Q: The target is an M1 family metallopeptidase from Gammaproteobacteria, possibly a single domain: MQTIIVNSRGQVRPTRVTKEQGDVLPLVFDFSLLLPTVDSYTVQGDMPVTGHSQDGSRITVTLNTGQACRTYDLVVRATGNGETRAATVQVKVEDRERGWNSMDCGCGGYW

The starting binder is a nanobody: EVQLVESGGGVVQPGGSLRLSCVASRITYRNYSMAWYRQTPGNQRDWLATIYDDGEKYYADSVKGRFTVSRDNAKNTVYLQMNSLRPEDTALYYCRDKNTGYWGQGTLVTVSS

The predicted pose of the binder on its target:
């Protein structure tokens, strides 16, 4: 389970994550260091997701397969005590067949 | 190496419109996907819109209905048409090649009454 930490200064780490095509897996956004309580949240971006949920200041987003060789933007905005804070990460979907006919970084692109 | 140059920024009144351009050069792949972001001081760059190589388009809720992304592949140019501009749209606007992750230099948009 990969966790995205939003620290007390609003800095997001990591800002980039990789998943293999075909995997459906959770990504946790942990706002606890910045927002002691989270009253509501939104999930936006162009990353396909199958669902999301909240446990306190932690927002879990379940990533769908996505398309190989795309880099998606995933944005979680959490609101607590009148404040709304955003965390954005890029999700790179790797080609599970990487290296079959290629010697590069899978999809031929860079981060 | 991909190079991206944004242009079209400026000062505009609330309710006005601007069209930003992102010209890409040294593209080494057949199809490319581009996204627009904006940034205010002290904050992370906010994703606004994406246009993928197959023409699919996505927008952040804050700009949906007001901004339109498009492209002209003959000119290697991606556009961001910004309508009904508000003071909170004031920011440095960047394009990014989603394939390589390279950023442009940014173009400043100021919306003030």
């Amino acid at each position: 389970m990969q966790t995205i930490i939003v620290n007390s200064r609003g800095q997001v780490r990591p800002t980039r994550v990789t998943k293999e095509q075909g995997d459906v897996l959770p990504l946790v956004f942990d706002f606890s260091l910045l927002l002691p309580t989270v009253d509501s949240y939104t999930v936006q971006g162009d990353m396909p997701v199958t669902g999301h949920s909240q446990d306190g200041s932690r927002i879990t987003v379940t990533l769908n397969t996505g398309q190989a060789c795309r880099t998606y933007d995933l944005v979680v905005r959490a609101t607590g005590n009148g404040e709304t804070r955003a965390a954005t990460v890029q999700v790179k979907v790797e080609d599970r067949e990487r290296g079959w006919n290629s010697m590069d970084c899978g999809c031929g692109g860079y981060w | 190496e991909v190079q991206l140059v944004e242009s079209g920024g400026g000062v505009v009144q609330p309710g006005g419109s601007l069209r930003l351009s992102c010209v890409a050069s040294r593209i080494t792949y057949r199809n490319y996907s581009m996204a627009w972001y904006r940034q205010t001081p002290g904050n992370q760059r906010d994703w606004l819109a994406t246009i993928y190589d197959d023409g699919e388009k996505y927008y952040a809720d804050s700009v949906k209905g007001r901004f339109t992304v498009s492209r002209d592949n003959a000119k290697n140019t991606v556009y961001l048409q910004m309508n009904s501009l508000r003071p909170e749209d004031t920011a440095l606007y960047y394009c990014r090649d989603k394939n390589t992750g390279y950023w442009g230099q940014g173009t400043l948009v100021t919306v003030s009454s």

Where do they meet?

A: Mainly along target strands bearing Arg70, Tyr72 and Asp73, and a loop bearing Asp46. The nanobody uses CDR2, CDR3 and framework residues, numbered sequentially rather than by an antibody scheme. All structures and binding changes here are predicted, not measured.

Q: Binder Phe and Glu replacements come together in Y58F and N99E. Tyr58 rests against target Asp46, while binder Asn99 has no stable contact. Does the pair reduce affinity?

A: No, predicted affinity increases, making this the current lead. Phe58 still touches target Asp46, and Glu99 forms a salt bridge with target Lys92. That bridge may explain the gain, though neither mutation is isolated.

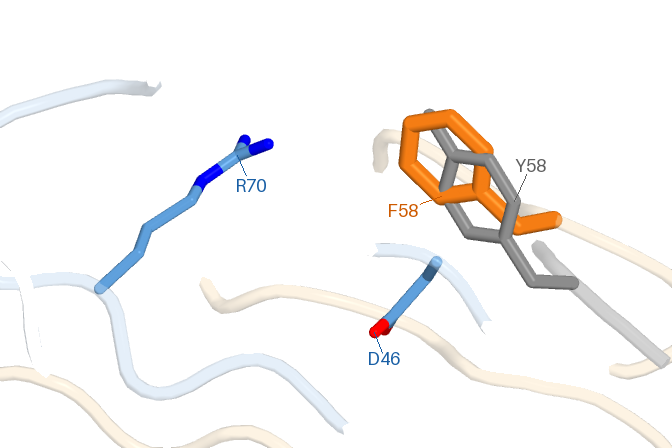
Y58F beside target Asp46 and Arg70, with the old side chain gray, the new one orange and target residues blue. Dashes in these pictures mark polar contacts in a single prediction; the text follows the consensus of the predictions, so the two can differ.

Q: Binder Arg30, in CDR1, has no lasting contact. Would you expect R30Y to help engagement?

A: No, predicted engagement is about the same, so Arg30 stays. Tyr30 finds no steady partner either.

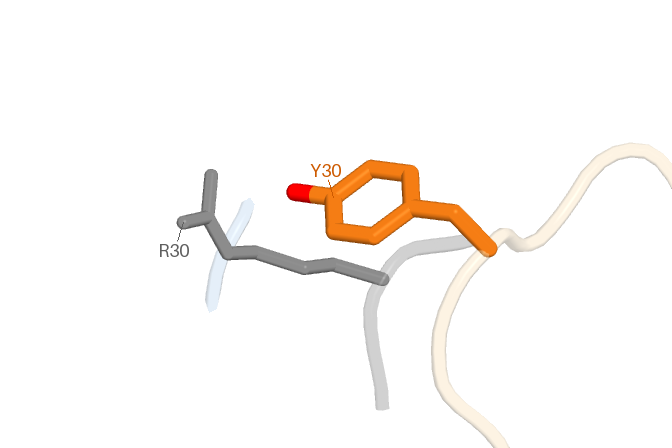
R30Y, with the old binder overlaid on the new pose and no target residue near enough to draw.

Q: In CDR2, Tyr52 hydrogen-bonds to target Asp46 and lies against Asp46, Arg70 and Tyr72. Is Y52F a poorer binder than the current lead?

A: No, it is predicted to be far better and becomes the lead. Phe52 keeps the packing without the hydrogen bond. Binder Trp47 leaves target Asp46 and gains a backbone hydrogen bond to target Arg77, while binder Gln44 reaches target Gly10. Removing the hydroxyl may let the interface settle more snugly.

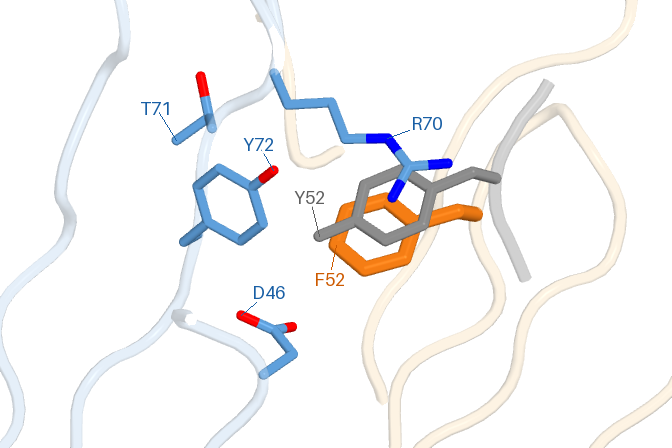
Y52F among target Asp46, Arg70, Thr71 and Tyr72.

Q: Binder Arg30 now touches target Trp111, and Phe52 has that packing. Does R30Y with F52R reduce affinity?

A: Yes, predicted affinity falls sharply. Tyr30 has no stable contact, and Arg52 sits near target Arg70. The pose shifts, breaking binder Asp54's salt bridge to Arg70. Repulsion between the arginines probably contributes.

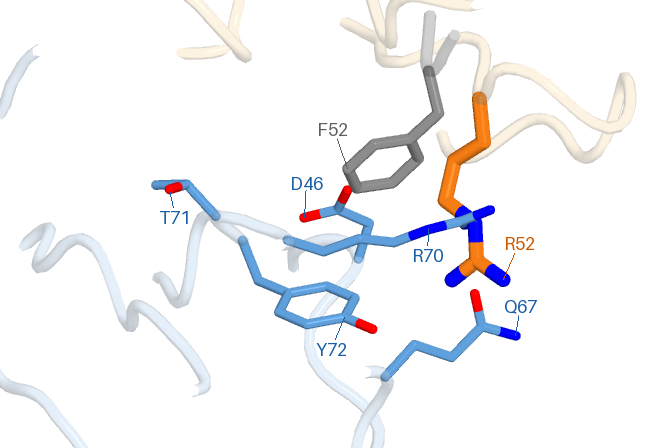
F52R with target Asp46, Arg70 and Tyr72.

Q: Binder Phe58 leans on target Asp46. Would you expect F58N to help?

A: No, it is expected to hinder engagement. Asn58 still touches Asp46, but the pose moves and binder Trp47 loses target Val75 and Arg77. The ring may help position the nanobody.

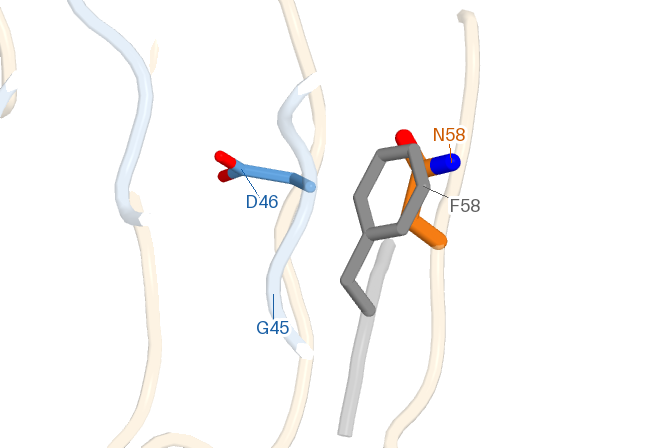
F58N beside target Gly45 and Asp46.

Q: In CDR3, Lys98 forms salt bridges with target Asp46 and Asp73 and hydrogen-bonds to target Thr71's backbone. Is K98F, with F58Y restoring tyrosine beside target Asp46, a poorer binder?

A: Yes, far poorer in the prediction, with no reliable pose to inspect. A likely factor is that phenylalanine cannot balance the aspartates' charge.

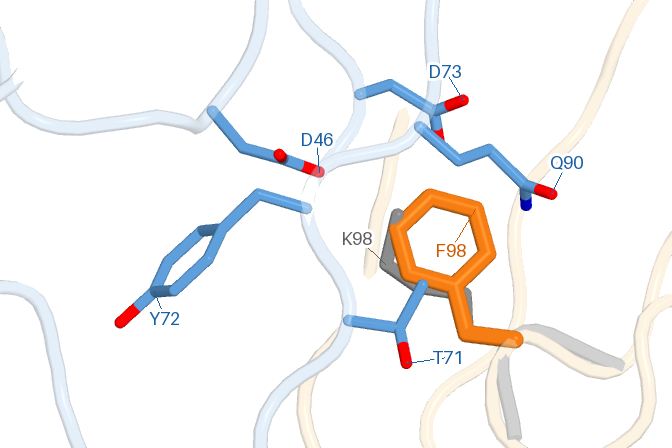
K98F overlaid on the earlier pose, near target Asp46, Thr71 and Asp73.

Q: F52Y returns the hydroxyl to the ring against target Arg70 and Tyr72, while K98S replaces the lysine bridging the aspartates. Do they reduce affinity?

A: Yes, computed affinity drops greatly. In a shifted pose, Tyr52 hydrogen-bonds to target Asp46 and Thr71's backbone, and Ser98's backbone bonds to target Gln90. These bonds apparently cannot replace the salt bridges, though either mutation may contribute.

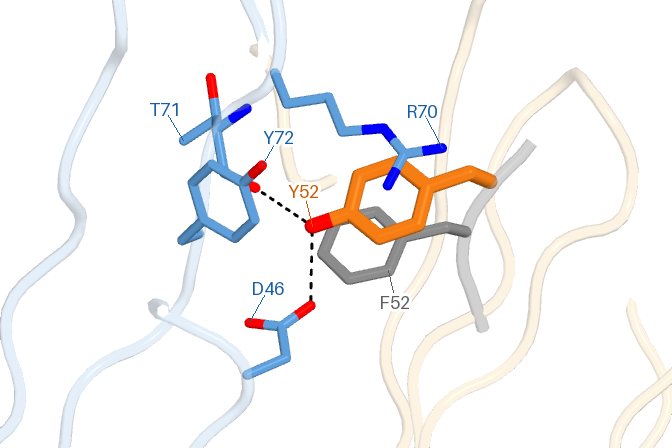
F52Y among target Asp46, Arg70, Thr71 and Tyr72.

Q: Would you expect K98G alone, removing the side chain between target Asp46 and Asp73, to help?

A: No, it is predicted to hinder engagement severely, and no dependable pose emerges. This isolates position 98: lost charge pairing is the likely cause, perhaps with added loop flexibility.

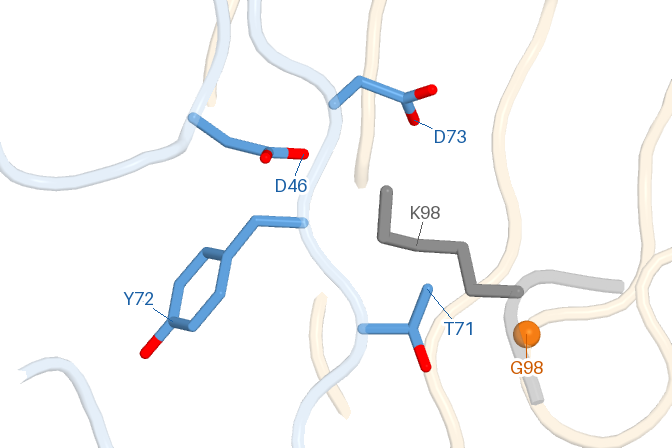
K98G placed on the earlier pose, near target Asp46 and Asp73.

Q: Binder Glu56 forms a salt bridge with target Arg70. Is a variant combining E56D with K98G poorer than the current lead?

A: Yes, it is predicted to be much poorer, again without a trustworthy pose. K98G alone does similar damage, so the shorter acid's effect is unclear.

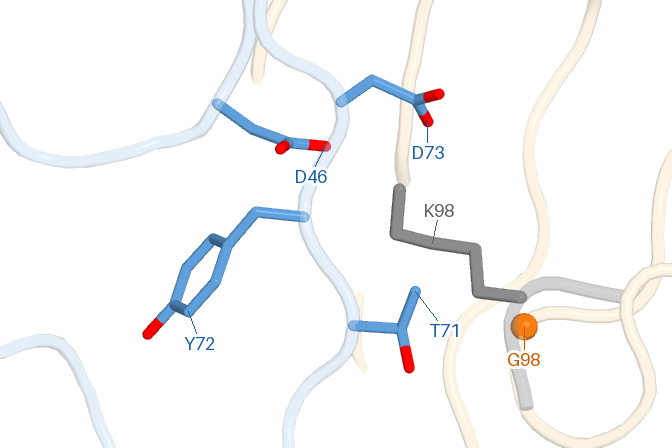
K98G from this pair, overlaid on the earlier pose near target Asp46 and Asp73.

Q: Binder Arg30 touches target Trp111, and binder Asp54 pairs with target Arg70. Does R30E with D54I reduce affinity?

A: Yes, modelled affinity decreases. Glu30 has no steady partner, and Ile54 only grazes Arg70. Either lost interaction could be responsible.

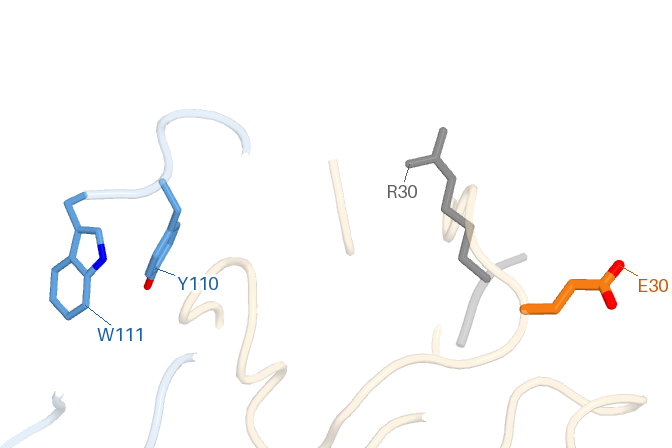
R30E near target Tyr110 and Trp111.

Q: Binder Asp54 and Glu56 both pair with target Arg70. Would you expect D54S with E56R to help?

A: No, the pair is expected to hinder engagement. Neither new residue holds a contact, and the pose shifts, with binder Glu99 now pairing with Arg70. Making CDR2 less acidic probably suits that arginine poorly.

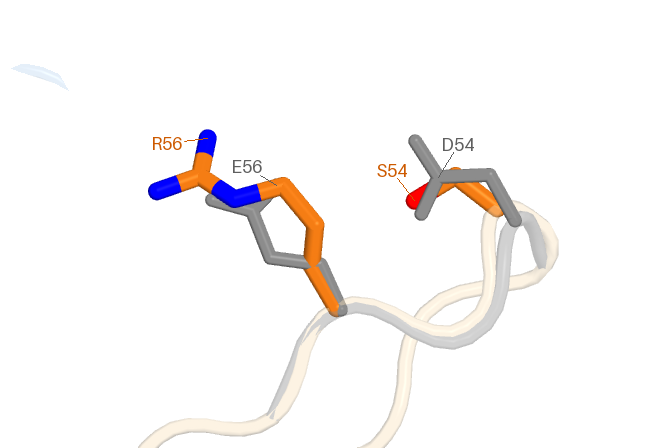
D54S and E56R, with the old binder overlaid on the new pose and no target residue near enough to draw.

Q: D54N swaps one of those acids facing target Arg70 for an amide. Is it a poorer binder?

A: No, it is predicted to be about equivalent, so the lead keeps Asp54. Asn54 hydrogen-bonds to Arg70, although binder Asp53 loses its salt bridge there. A polar contact seems sufficient at position 54.

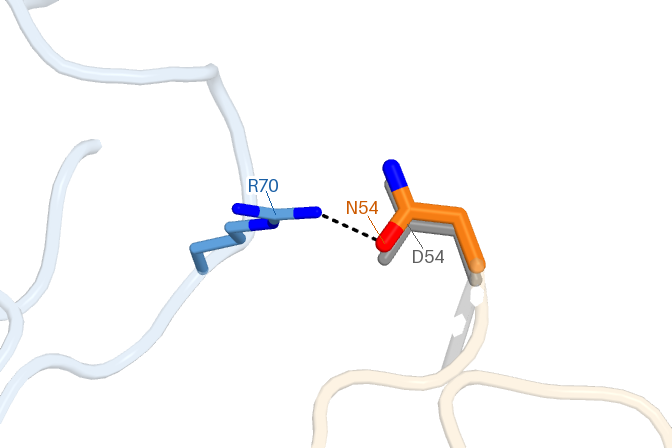
D54N beside target Arg70.

Q: Binder Phe52 nestles against target Asp46, Arg70 and Tyr72. Does F52I reduce affinity?

A: Yes, predicted affinity falls steeply. Ile52 scarcely reaches Arg70, the pose moves, and binder Trp47 loses target Val75. Hydrophobicity alone appears unable to replace a broad, flat ring.

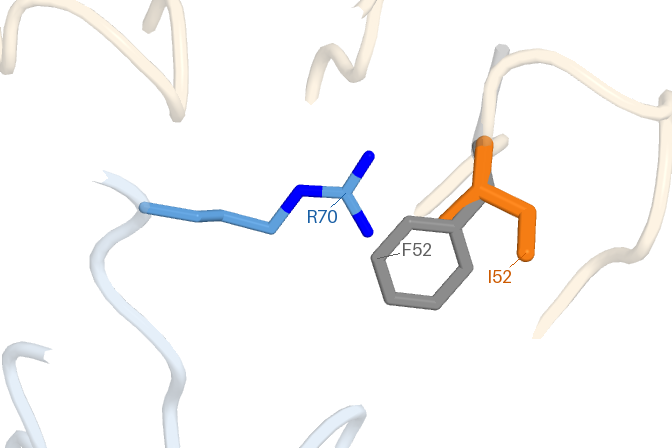
F52I near target Arg70, with the old binder overlaid on the new pose.

Q: Would you expect F52K, replacing that same packed ring with lysine, to help?

A: No, predicted engagement is far weaker. Lys52 makes no lasting contact, and the nanobody shifts. A flexible, positive chain probably fits badly beside target Arg70.

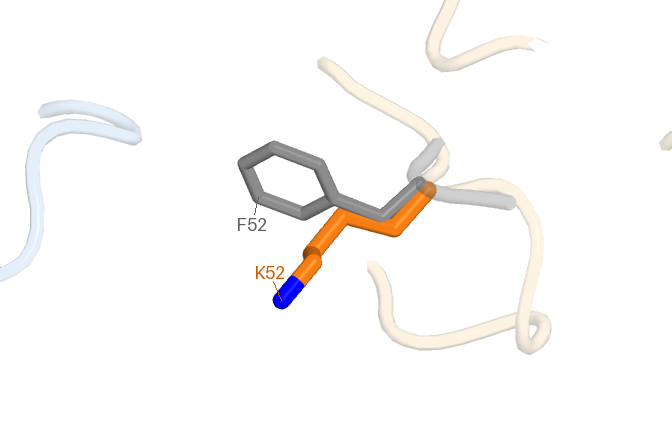
F52K, with the old binder overlaid on the new pose and no target residue near enough to draw.

Q: K98P replaces the lysine holding target Asp46, Asp73 and Thr71. Is this variant poorer than the current lead?

A: Yes, it is computed to be far poorer, and its pose is uncertain. Proline removes the charge and may also distort CDR3.

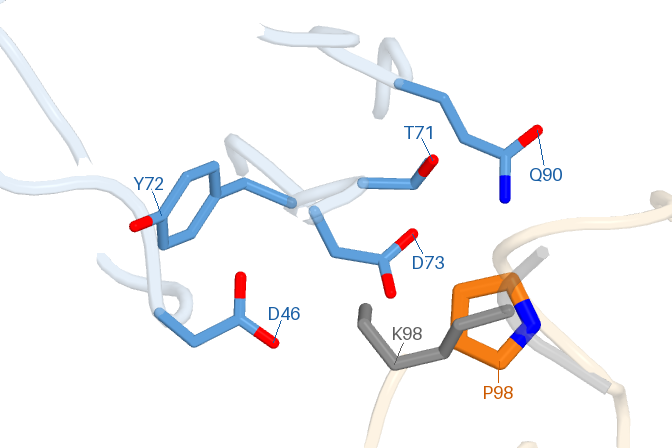
K98P placed on the earlier pose, near target Asp46, Thr71 and Asp73.

Q: F52R and K98H replace both the ring against target Arg70 and the lysine between the target aspartates. Do they reduce affinity?

A: Yes, predicted affinity decreases greatly. His98 touches and hydrogen-bonds to target Thr71 and Asp73 but forms no salt bridge. Arg52 lies near target Arg70, which loses its bridges to binder Asp54 and Glu56. Repulsion and histidine's largely neutral state could both matter.

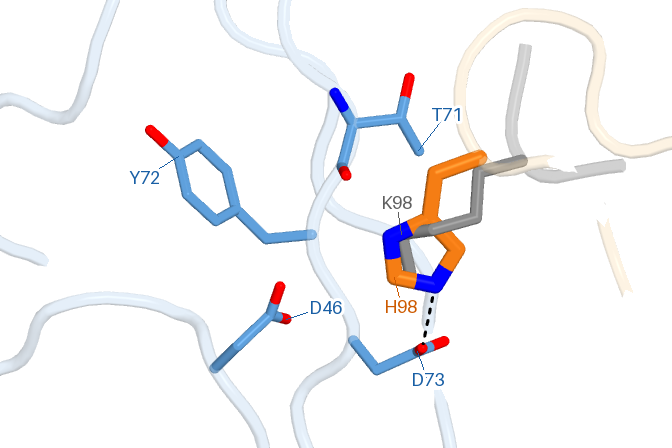
K98H among target Asp46, Thr71, Tyr72 and Asp73.

Q: Which design comes out best overall?

A: The one carrying Y52F, Y58F and N99E. It has a confidently modelled interface and is predicted to bind far better than the start: EVQLVESGGGVVQPGGSLRLSCVASRITYRNYSMAWYRQTPGNQRDWLATIFDDGEKFYADSVKGRFTVSRDNAKNTVYLQMNSLRPEDTALYYCRDKETGYWGQGTLVTVSS

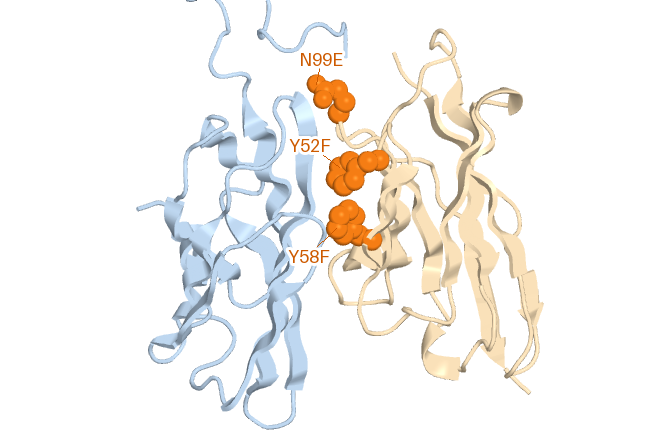
The final complex, with the target pale blue, the binder pale orange and side chains differing from the start as orange spheres.

Q: What does this target want from a binder?

A: The predictions chiefly favor lysine at binder position 98, bridging target Asp46 and Asp73, and phenylalanine at 52, against target Asp46, Arg70 and Tyr72. They also favor an aromatic ring at 58 and an acidic CDR2 facing Arg70, though 54 tolerates asparagine. Binder Glu99 pairs with target Lys92, but its separate benefit is unresolved. Framework Tyr37 and Trp47 add contacts, with no alternatives tested.

The predictions argue against replacing Lys98, putting tyrosine, isoleucine or a positive residue at 52, or stripping away the binder's polar partners for target Arg70.